The target is phosphoribosylanthranilate isomerase from Lactobacillales, possibly a single domain of it. Its binding site is a long loop of mixed hydrophobic, polar and charged residues, bordered by helices and strands.

Target sequence: MNEHLHKEFLKIVSEMNKLNIIPLLLGSFGLEKVTNKSWQASDIDIYLIDEEVLNNQYEDIQKILIDRNYVKSLDSYRTYVKDNVEVEYKSFFEFQKFVKIDKEKLNLIRKEGVQYYLPTLEQFIEIYSSSVRDPKRKGKKQKDAKKLKYLKEM

The starting design is an 87-residue minibinder: SLLELIERAERRDDPAEVYADLKAISAEAQRLGELAKIVVNRLLDAVFRDWGPDEPYGPAAIEGRHEEVRRYLREAREEYERRLAAQ

A model of the two together, with the target as the first chain:
């Protein structure tokens, strides 16, 4: 039901696919797509599986966002903001230091003219299990615990 | 206004104050139209061009480069003024 966020996501991913980049979608918005349930996602958390893309094509990714009228935020790395939408693009390699996710098990989604990866249900369970146990994520523990409980009871 | 924020940043002698002004400039551009966003993104790209993807943003980007950053701020102000006048 977050139609605006979905529209922005498809347009960003479409431009990435033209550059032979297939991103991984995580965060609440990724969870909405896996569960078919609203989690009131407001951000697009994109992860780059190939470190070469992050190191060698980050200017191309920046251009995609700038061309869609996003502005670089100085509050966080690789973060771009337009009105009520925040887009982050991050390293999957760095994310793996937090929780190990088998990239060979990611679901490749081919839908609505774009391609992107989503985690499996089991991988989201691993992600939210790690988040709930992480003392650095104090402000999100209640929300992440609700997501984890829902996923385990599916 | 965006122009006032950029002019203020140009006059700063303290890198920490310049950095704080750059944060305000980014926040203001987020509320403005495409022209402001283009100009500000070019400014921020120039200031932080050597900053790695994992390095924390901060006044260190201005330290030792203050005159260069002042030039970028001036160029951004002049570019924005030119584009506003052309509308």
């Amino acid at each position: 039901m977050n139609e605006h966020l979905h529209k922005e996501f498809l347009k960003i991913v479409s431009e990435m696919n033209k550059l032979n980049i297939i991103p991984l979608l995580l965060g609440s918005f990724g969870l909405e797509k896996v569960t078919n349930k609203s989690w009131q996602a407001s951000d697009i958390d994109i992860y780059l599986i190939d470190e070469e893309v992050l190191n060698n094509q980050y200017e191309d990714i920046q251009k995609i966002l700038i061309d869609r009228n996003y502005v670089k935020s100085l509050d966080s790395y690789r973060t771009y903001v337009k009105d009520n939408v925040e887009v982050e693009y991050k390293s999957f390699f760095e994310f793996q230091k937090f929780v190990k996710i088998d990239k060979e098990k990611l679901n490749l989604i081919r839908k609505e003219g774009v391609q992107y990866y989503l985690p499996t249900l089991e991988q989201f369970i691993e992600i939210y299990s790690s988040s709930v146990r992480d003392p650095k994520r104090k402000g999100k523990k209640q929300k992440d615990a609700k997501k984890l409980k829902y996923l385990k009871e599916m | 206004s965006l122009l006032e924020l950029i002019e203020r940043a140009e006059r700063r002698d303290d890198p920490a104050e310049v950095y704080a002004d750059l944060k305000a400039i980014s926040a203001e551009a987020q509320r403005l139209g495409e022209l402001a966003k283009i100009v500000v993104n070019r400014l921020l790209d120039a200031v932080f061009r050597d900053w790695g993807p994992d390095e924390p943003y901060g006044p260190a980007a201005i330290e030792g480069r203050h005159e260069e950053v002042r030039r970028y701020l001036r160029e951004a102000r002049e570019e924005y003024e030119r584009r506003l006048a052309a509308q």

All structures and binding outcomes here are computed, not measured. The binder faces the target's Asn69 to Arg78 loop with helix 2, helix 3 and the loop that follows. Each trial makes one substitution in the best design so far and is judged against it.

Trial 1. Binder Lys23, in helix 2, rests against target Leu74 and forms a salt bridge with Asp75. Does K23Y affect binding?

Result: It seems to, as predicted binding weakens, and Lys23 stays. The variant has no reliable pose, but losing the charge pair is a plausible cause.

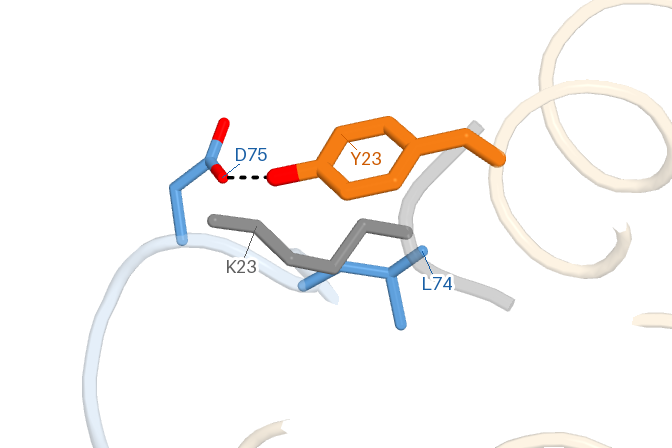
K23Y beside target Leu74 and Asp75, with the old side chain gray, the new one orange and target residues blue. The close-ups each come from a single predicted structure, whose polar contacts are dashed; a bond that most other predictions lack is treated as absent in the text.

Trial 2. In the binder's loop, the backbone of Glu55 hydrogen-bonds to target Tyr77. Is E55Q predicted to be the better binder?

Result: Yes, predicted better, and it is carried forward. Gln55 makes no lasting contact, but the pose shifts: binder Tyr19 meets target Leu74 and binder Trp51 meets target Arg78, while a few other contacts lapse. Less negative charge may suit a loop that passes near target Glu94.

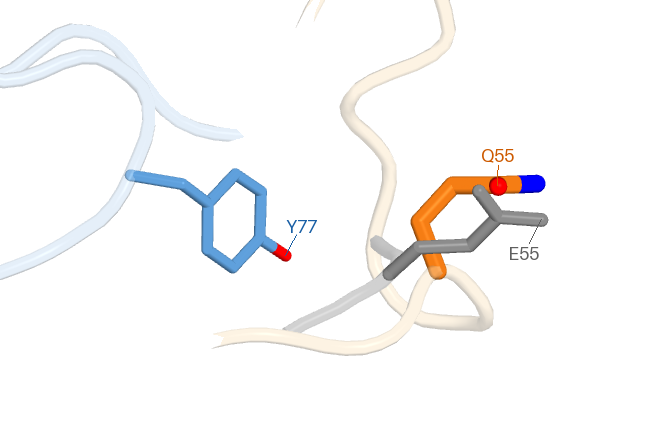
E55Q beside target Tyr77.

Trial 3. Binder Leu22, in helix 2, only grazes target Leu74. How does L22Y affect the thermodynamic favourability of binding?

Result: It is predicted to go up, and the substitution is kept. Tyr22 lies against target Leu74, probably because its ring reaches farther, and binder Asp50 gains packing with target Gln62 and Tyr80.

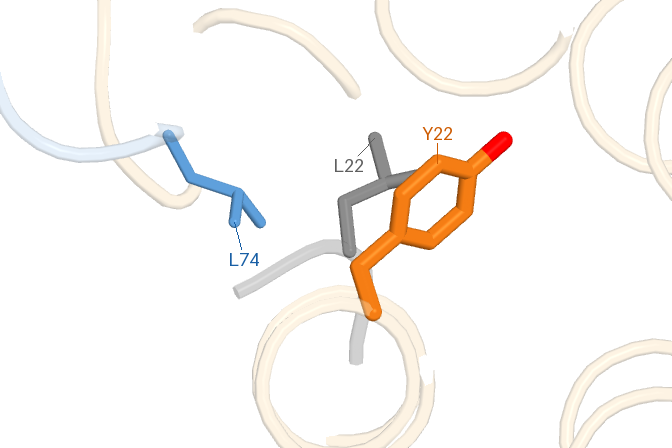
L22Y beside target Leu74.

Trial 4. Asp50, in the binder's loop, forms a salt bridge with target Lys72, contacts Tyr58, and hydrogen-bonds to Gln62, Tyr77, Arg78, Tyr80 and Tyr89. Which binds more tightly, D50G or the best design so far?

Result: The best design so far, by a wide predicted margin. The variant finds no convincing pose, likely because glycine has no carboxylate to hold this polar network together.

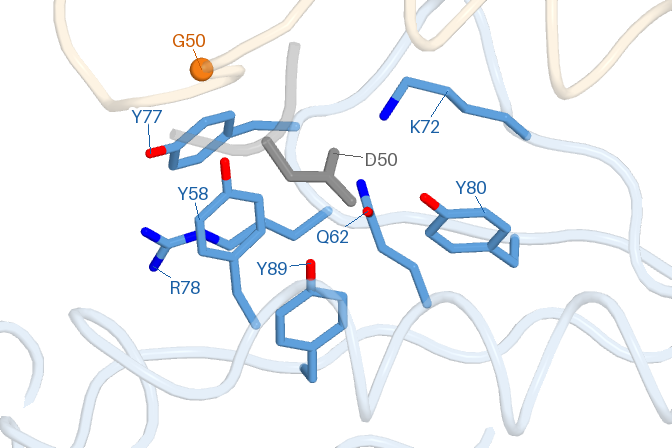
D50G laid onto the earlier pose, with target Tyr58, Gln62, Lys72, Tyr77, Arg78, Tyr80 and Tyr89.

Trial 5. Binder Lys37, in helix 3, lies across target Asn69 and Val71. Does K37E help or hurt?

Result: It hurts predicted binding badly and is dropped. In a shifted pose, Glu37 touches target Ile66, and binder Asn41 loses its hydrogen bonds to the target backbone. The reversed charge may be unwelcome near target Asp67.

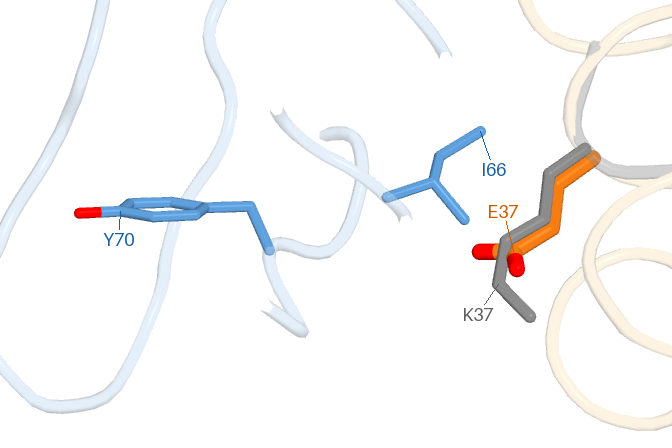
K37E with the old binder laid onto the new pose, beside target Ile66 and Tyr70.

Trial 6. Pro53, in the binder's loop, just brushes target Tyr77. Does P53N affect binding?

Result: It seems to: predicted binding weakens sharply, with no dependable pose, so Pro53 stays. So light a contact cannot explain this, but proline's rigid backbone may set the loop's shape.

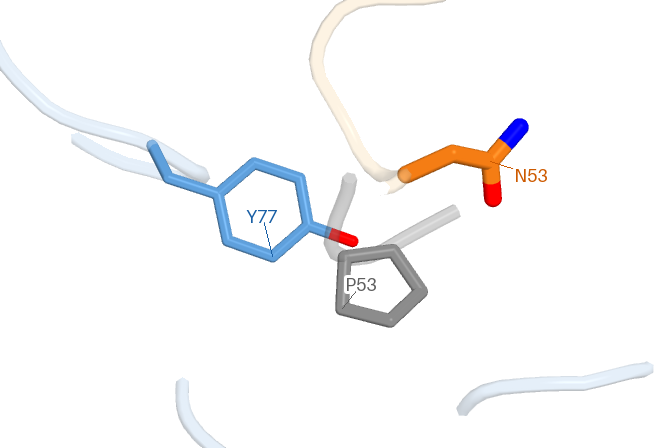
P53N laid onto the earlier pose, beside target Tyr77.

Trial 7. Binder Glu34, in helix 3, now scarcely reaches target Asn69. Is E34R predicted to be the better binder?

Result: Yes, predicted better, and it joins E55Q/L22Y. Arg34 forms a salt bridge with target Asp67 and hydrogen-bonds to Asn69 and the Ile66 backbone. A long, positive hydrogen-bond donor appears well suited to this acidic helix end.

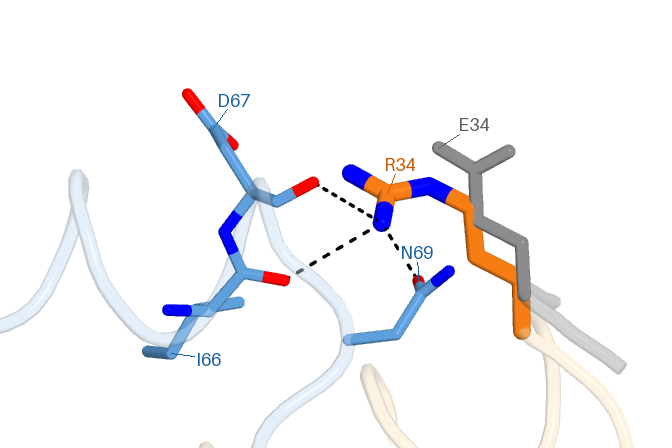
E34R beside target Ile66, Asp67 and Asn69.

Trial 8. Tyr57, in the binder's loop, leans on target Leu74 and Tyr77. What does Y57R do to the favourability of binding?

Result: It is predicted to be about unchanged, so Tyr57 stays. Arg57 keeps only the contact with target Tyr77, suggesting that another large side chain can stand in for the ring.

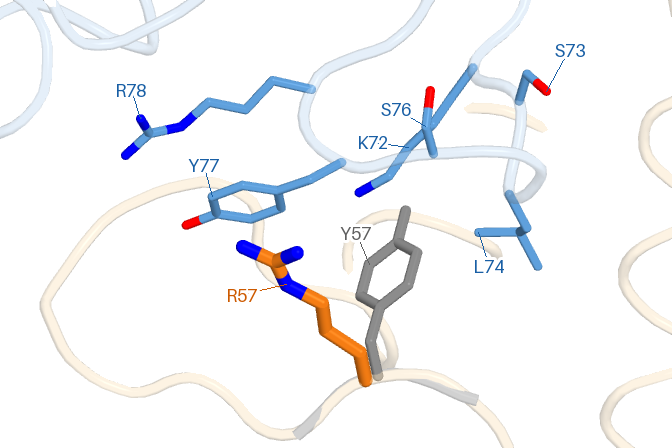
Y57R beside target Lys72, Ser73, Leu74, Ser76, Tyr77 and Arg78.

Trial 9. Binder Lys37 still spans target Asn69 and Val71. Which binds more tightly, K37Y or the best design so far?

Result: The best design so far is predicted to bind far more tightly. Tyr37 touches target Val71 and hydrogen-bonds to the Lys72 backbone, but the pose moves, and binder Ser26, Gln30 and Arg34 each lose a contact. Fitting the ring seems to cost more than its new bond returns.

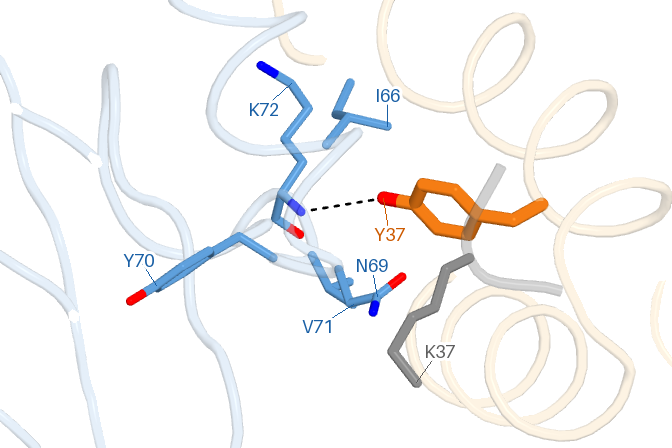
K37Y beside target Ile66, Asn69, Tyr70, Val71 and Lys72.

Trial 10. K37A trims the same binder lysine, which lies on target Asn69 and Val71, to a methyl group. Does it help or hurt?

Result: It greatly hurts computed binding and is set aside. Ala37 only skims target Ile66 and Tyr70, and is presumably too short to replace lysine's packing.

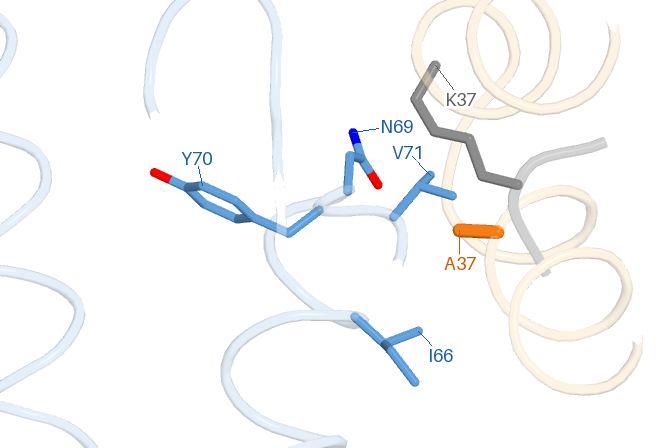
K37A beside target Ile66, Asn69, Tyr70 and Val71.

Trial 11. Binder Ala29, in helix 2, makes glancing contact with target Val71. Does A29L affect binding?

Result: It seems to: modelled binding is much weaker, and Ala29 stays. No trustworthy pose emerges to explain why, though there may be no room for leucine.

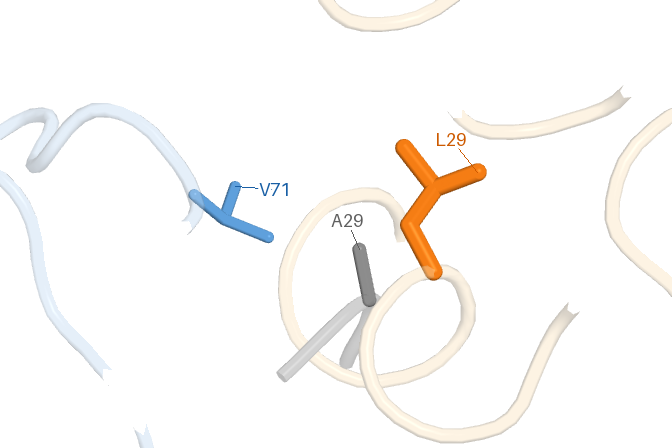
A29L laid onto the earlier pose, beside target Val71.

Trial 12. Binder Ser26, in helix 2, hydrogen-bonds to the backbone of target Lys72. Is S26M predicted to be the better binder?

Result: No, predicted far worse, with no settled pose, so Ser26 stays. Methionine lacks the hydroxyl and probably crowds a spot where the two chains come close.

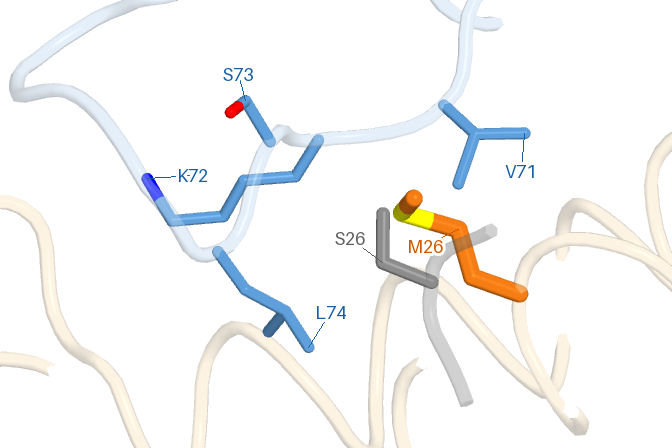
S26M laid onto the earlier pose, beside target Val71, Lys72, Ser73 and Leu74.

Trial 13. Binder Arg34 pairs with target Asp67 and hydrogen-bonds to Ile66 and Asn69. How does R34N affect the favourability of binding?

Result: It drops steeply in the prediction, and Arg34 stays. Asn34 hardly reaches target Ile66 and Asn69, and binder Ser26 loses its hydrogen bond. Polarity without length and positive charge appears insufficient here.

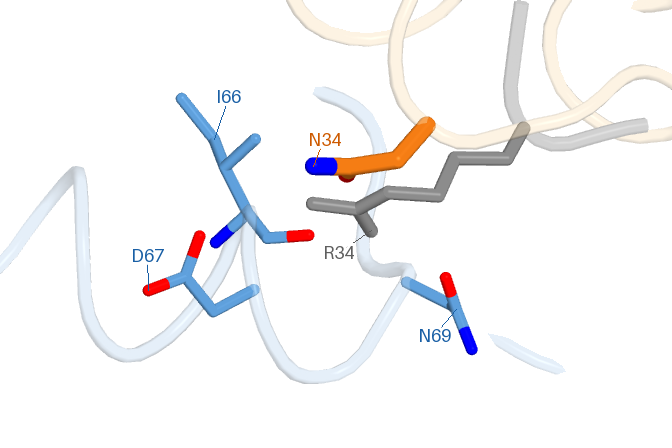
R34N beside target Ile66, Asp67 and Asn69.

Trial 14. Trp51, in the binder's loop, sits against target Leu54, Asn55 and Tyr58. Which binds more tightly, W51R or the best design so far?

Result: W51R is predicted to, and it is carried forward. Arg51 still touches target Tyr58, and its backbone hydrogen-bonds to Tyr77. The backbone of binder Gly52 also gains bonds to target Tyr77 and Arg78, so removing the bulky ring may let the two loops settle together.

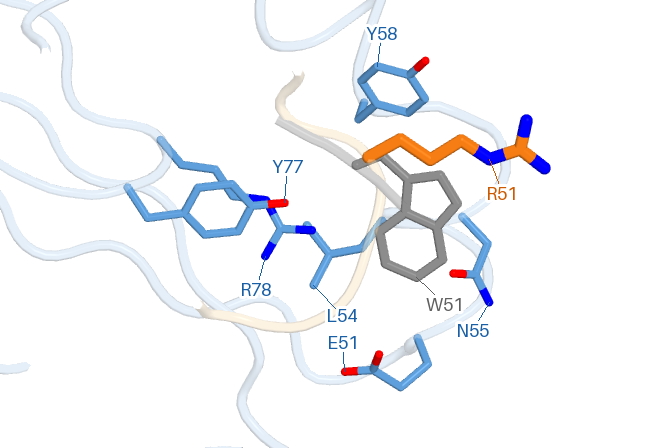
W51R beside target Glu51, Leu54, Asn55, Tyr58, Tyr77 and Arg78.

Trial 15. Gln55, in the binder's loop, now lightly touches target Tyr77. Does Q55W help or hurt?

Result: It hurts predicted binding and is not kept. Trp55 finds no stable partner, and binder Asp54 loses its salt bridge with target Arg78 and its packing with Tyr77 and Glu94. The large ring may pull its neighbour out of place.

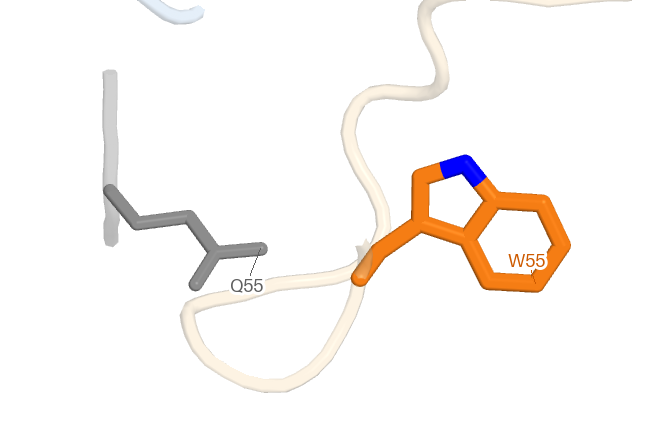
Q55W with the old binder laid onto the new pose and no target residue close enough to draw.

Trial 16. K37I puts a branched hydrophobic side chain where binder Lys37 meets target Asn69 and Val71. Does it affect binding?

Result: It seems to: predicted binding weakens greatly, so Lys37 stays. Ile37 touches the same two residues, but helix 2 contacts rearrange and binder Ser26 loses its hydrogen bond. Taken together, the four replacements suggest that lysine's reach, flexibility and charge matter as a set.

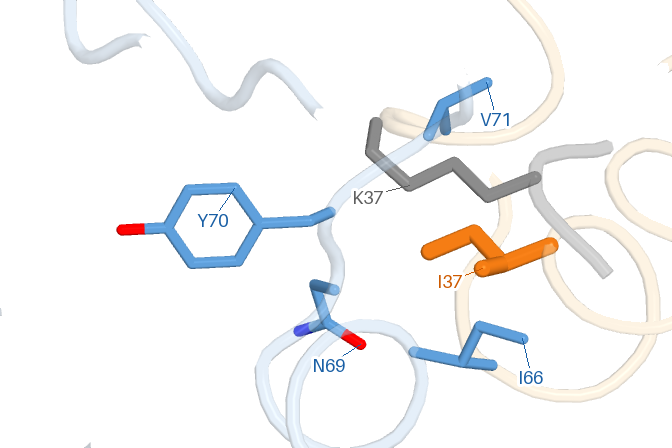
K37I beside target Ile66, Asn69, Tyr70 and Val71.

Trial 17. Binder Asn41, in helix 3, contacts target Ile66 and hydrogen-bonds to the backbone of Tyr70 and Lys72. Is N41H predicted to be the better binder?

Result: No, predicted far worse, and Asn41 stays. His41 keeps the packing but neither hydrogen bond. An amide can donate and accept at once, in a geometry the ring probably cannot copy.

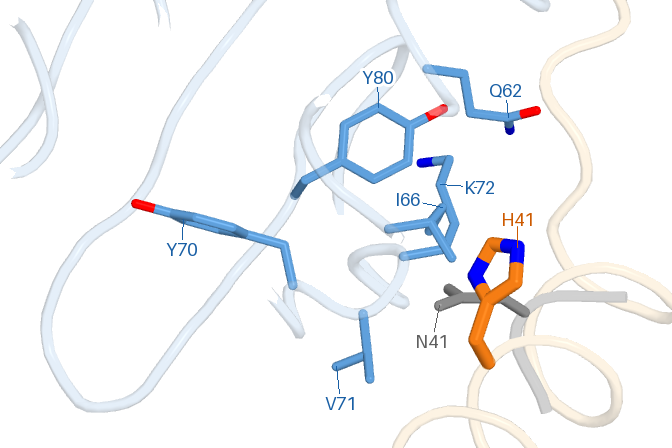
N41H beside target Gln62, Ile66, Tyr70, Val71, Lys72 and Tyr80.

Trial 18. Binder Tyr19, in helix 2, rests on target Leu74 and hydrogen-bonds to its backbone. How does Y19L affect the favourability of binding?

Result: It is essentially unaffected in the prediction, so Tyr19 stays. Leu19 only grazes target Leu74, and binder Lys23 loses its salt bridge. The contacts do not explain why these losses cost so little.

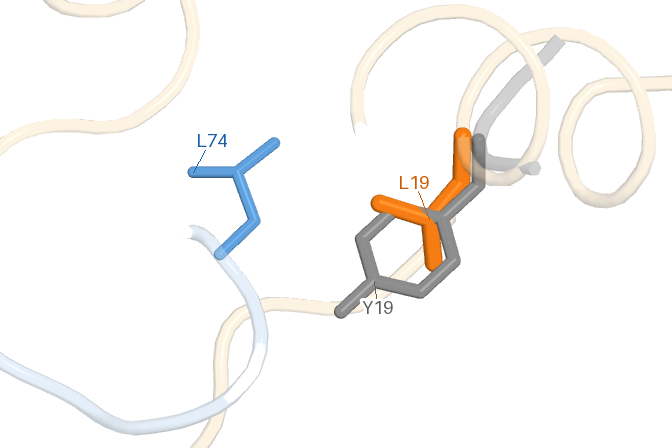
Y19L beside target Leu74.

The best design overall is L22Y/E34R/W51R/E55Q, predicted to bind far better than the start, with a confidently modelled interface.

Final sequence: SLLELIERAERRDDPAEVYADYKAISAEAQRLGRLAKIVVNRLLDAVFRDRGPDQPYGPAAIEGRHEEVRRYLREAREEYERRLAAQ

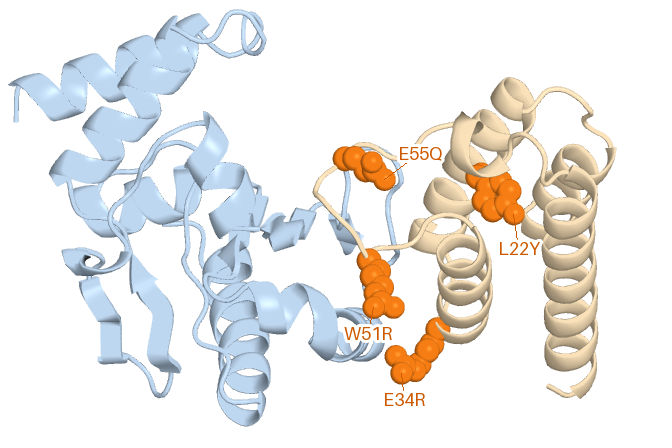
The final complex, with the target pale blue, the binder pale orange and the side chains of L22Y/E34R/W51R/E55Q as orange spheres.

The predictions favour a binder that hydrogen-bonds to the backbone of the target's loop through compact polar side chains, Ser26 and Asn41. Helix 3 does best with long positive residues: Arg34 facing target Asp67, and Lys37 across target Asn69 and Val71. Helix 2 favours a small residue at 29, lysine at 23 near target Leu74 and Asp75, and tyrosine at 22, although that ring's packing does not persist in the final model.

In the binder's loop, the predictions favour Asp50 as the anchor among target Gln62, Lys72, Tyr80 and Tyr89, supported by Arg51, a rigid Pro53 and a neutral, modestly sized Gln55. Binder positions 19 and 57 each tolerate the one alternative tried. The changes to avoid, by these predictions, are adding bulk at 26, 29 or 55, swapping Lys23 or Arg34 for neutral residues, and replacing Lys37, Asn41, Asp50 or Pro53.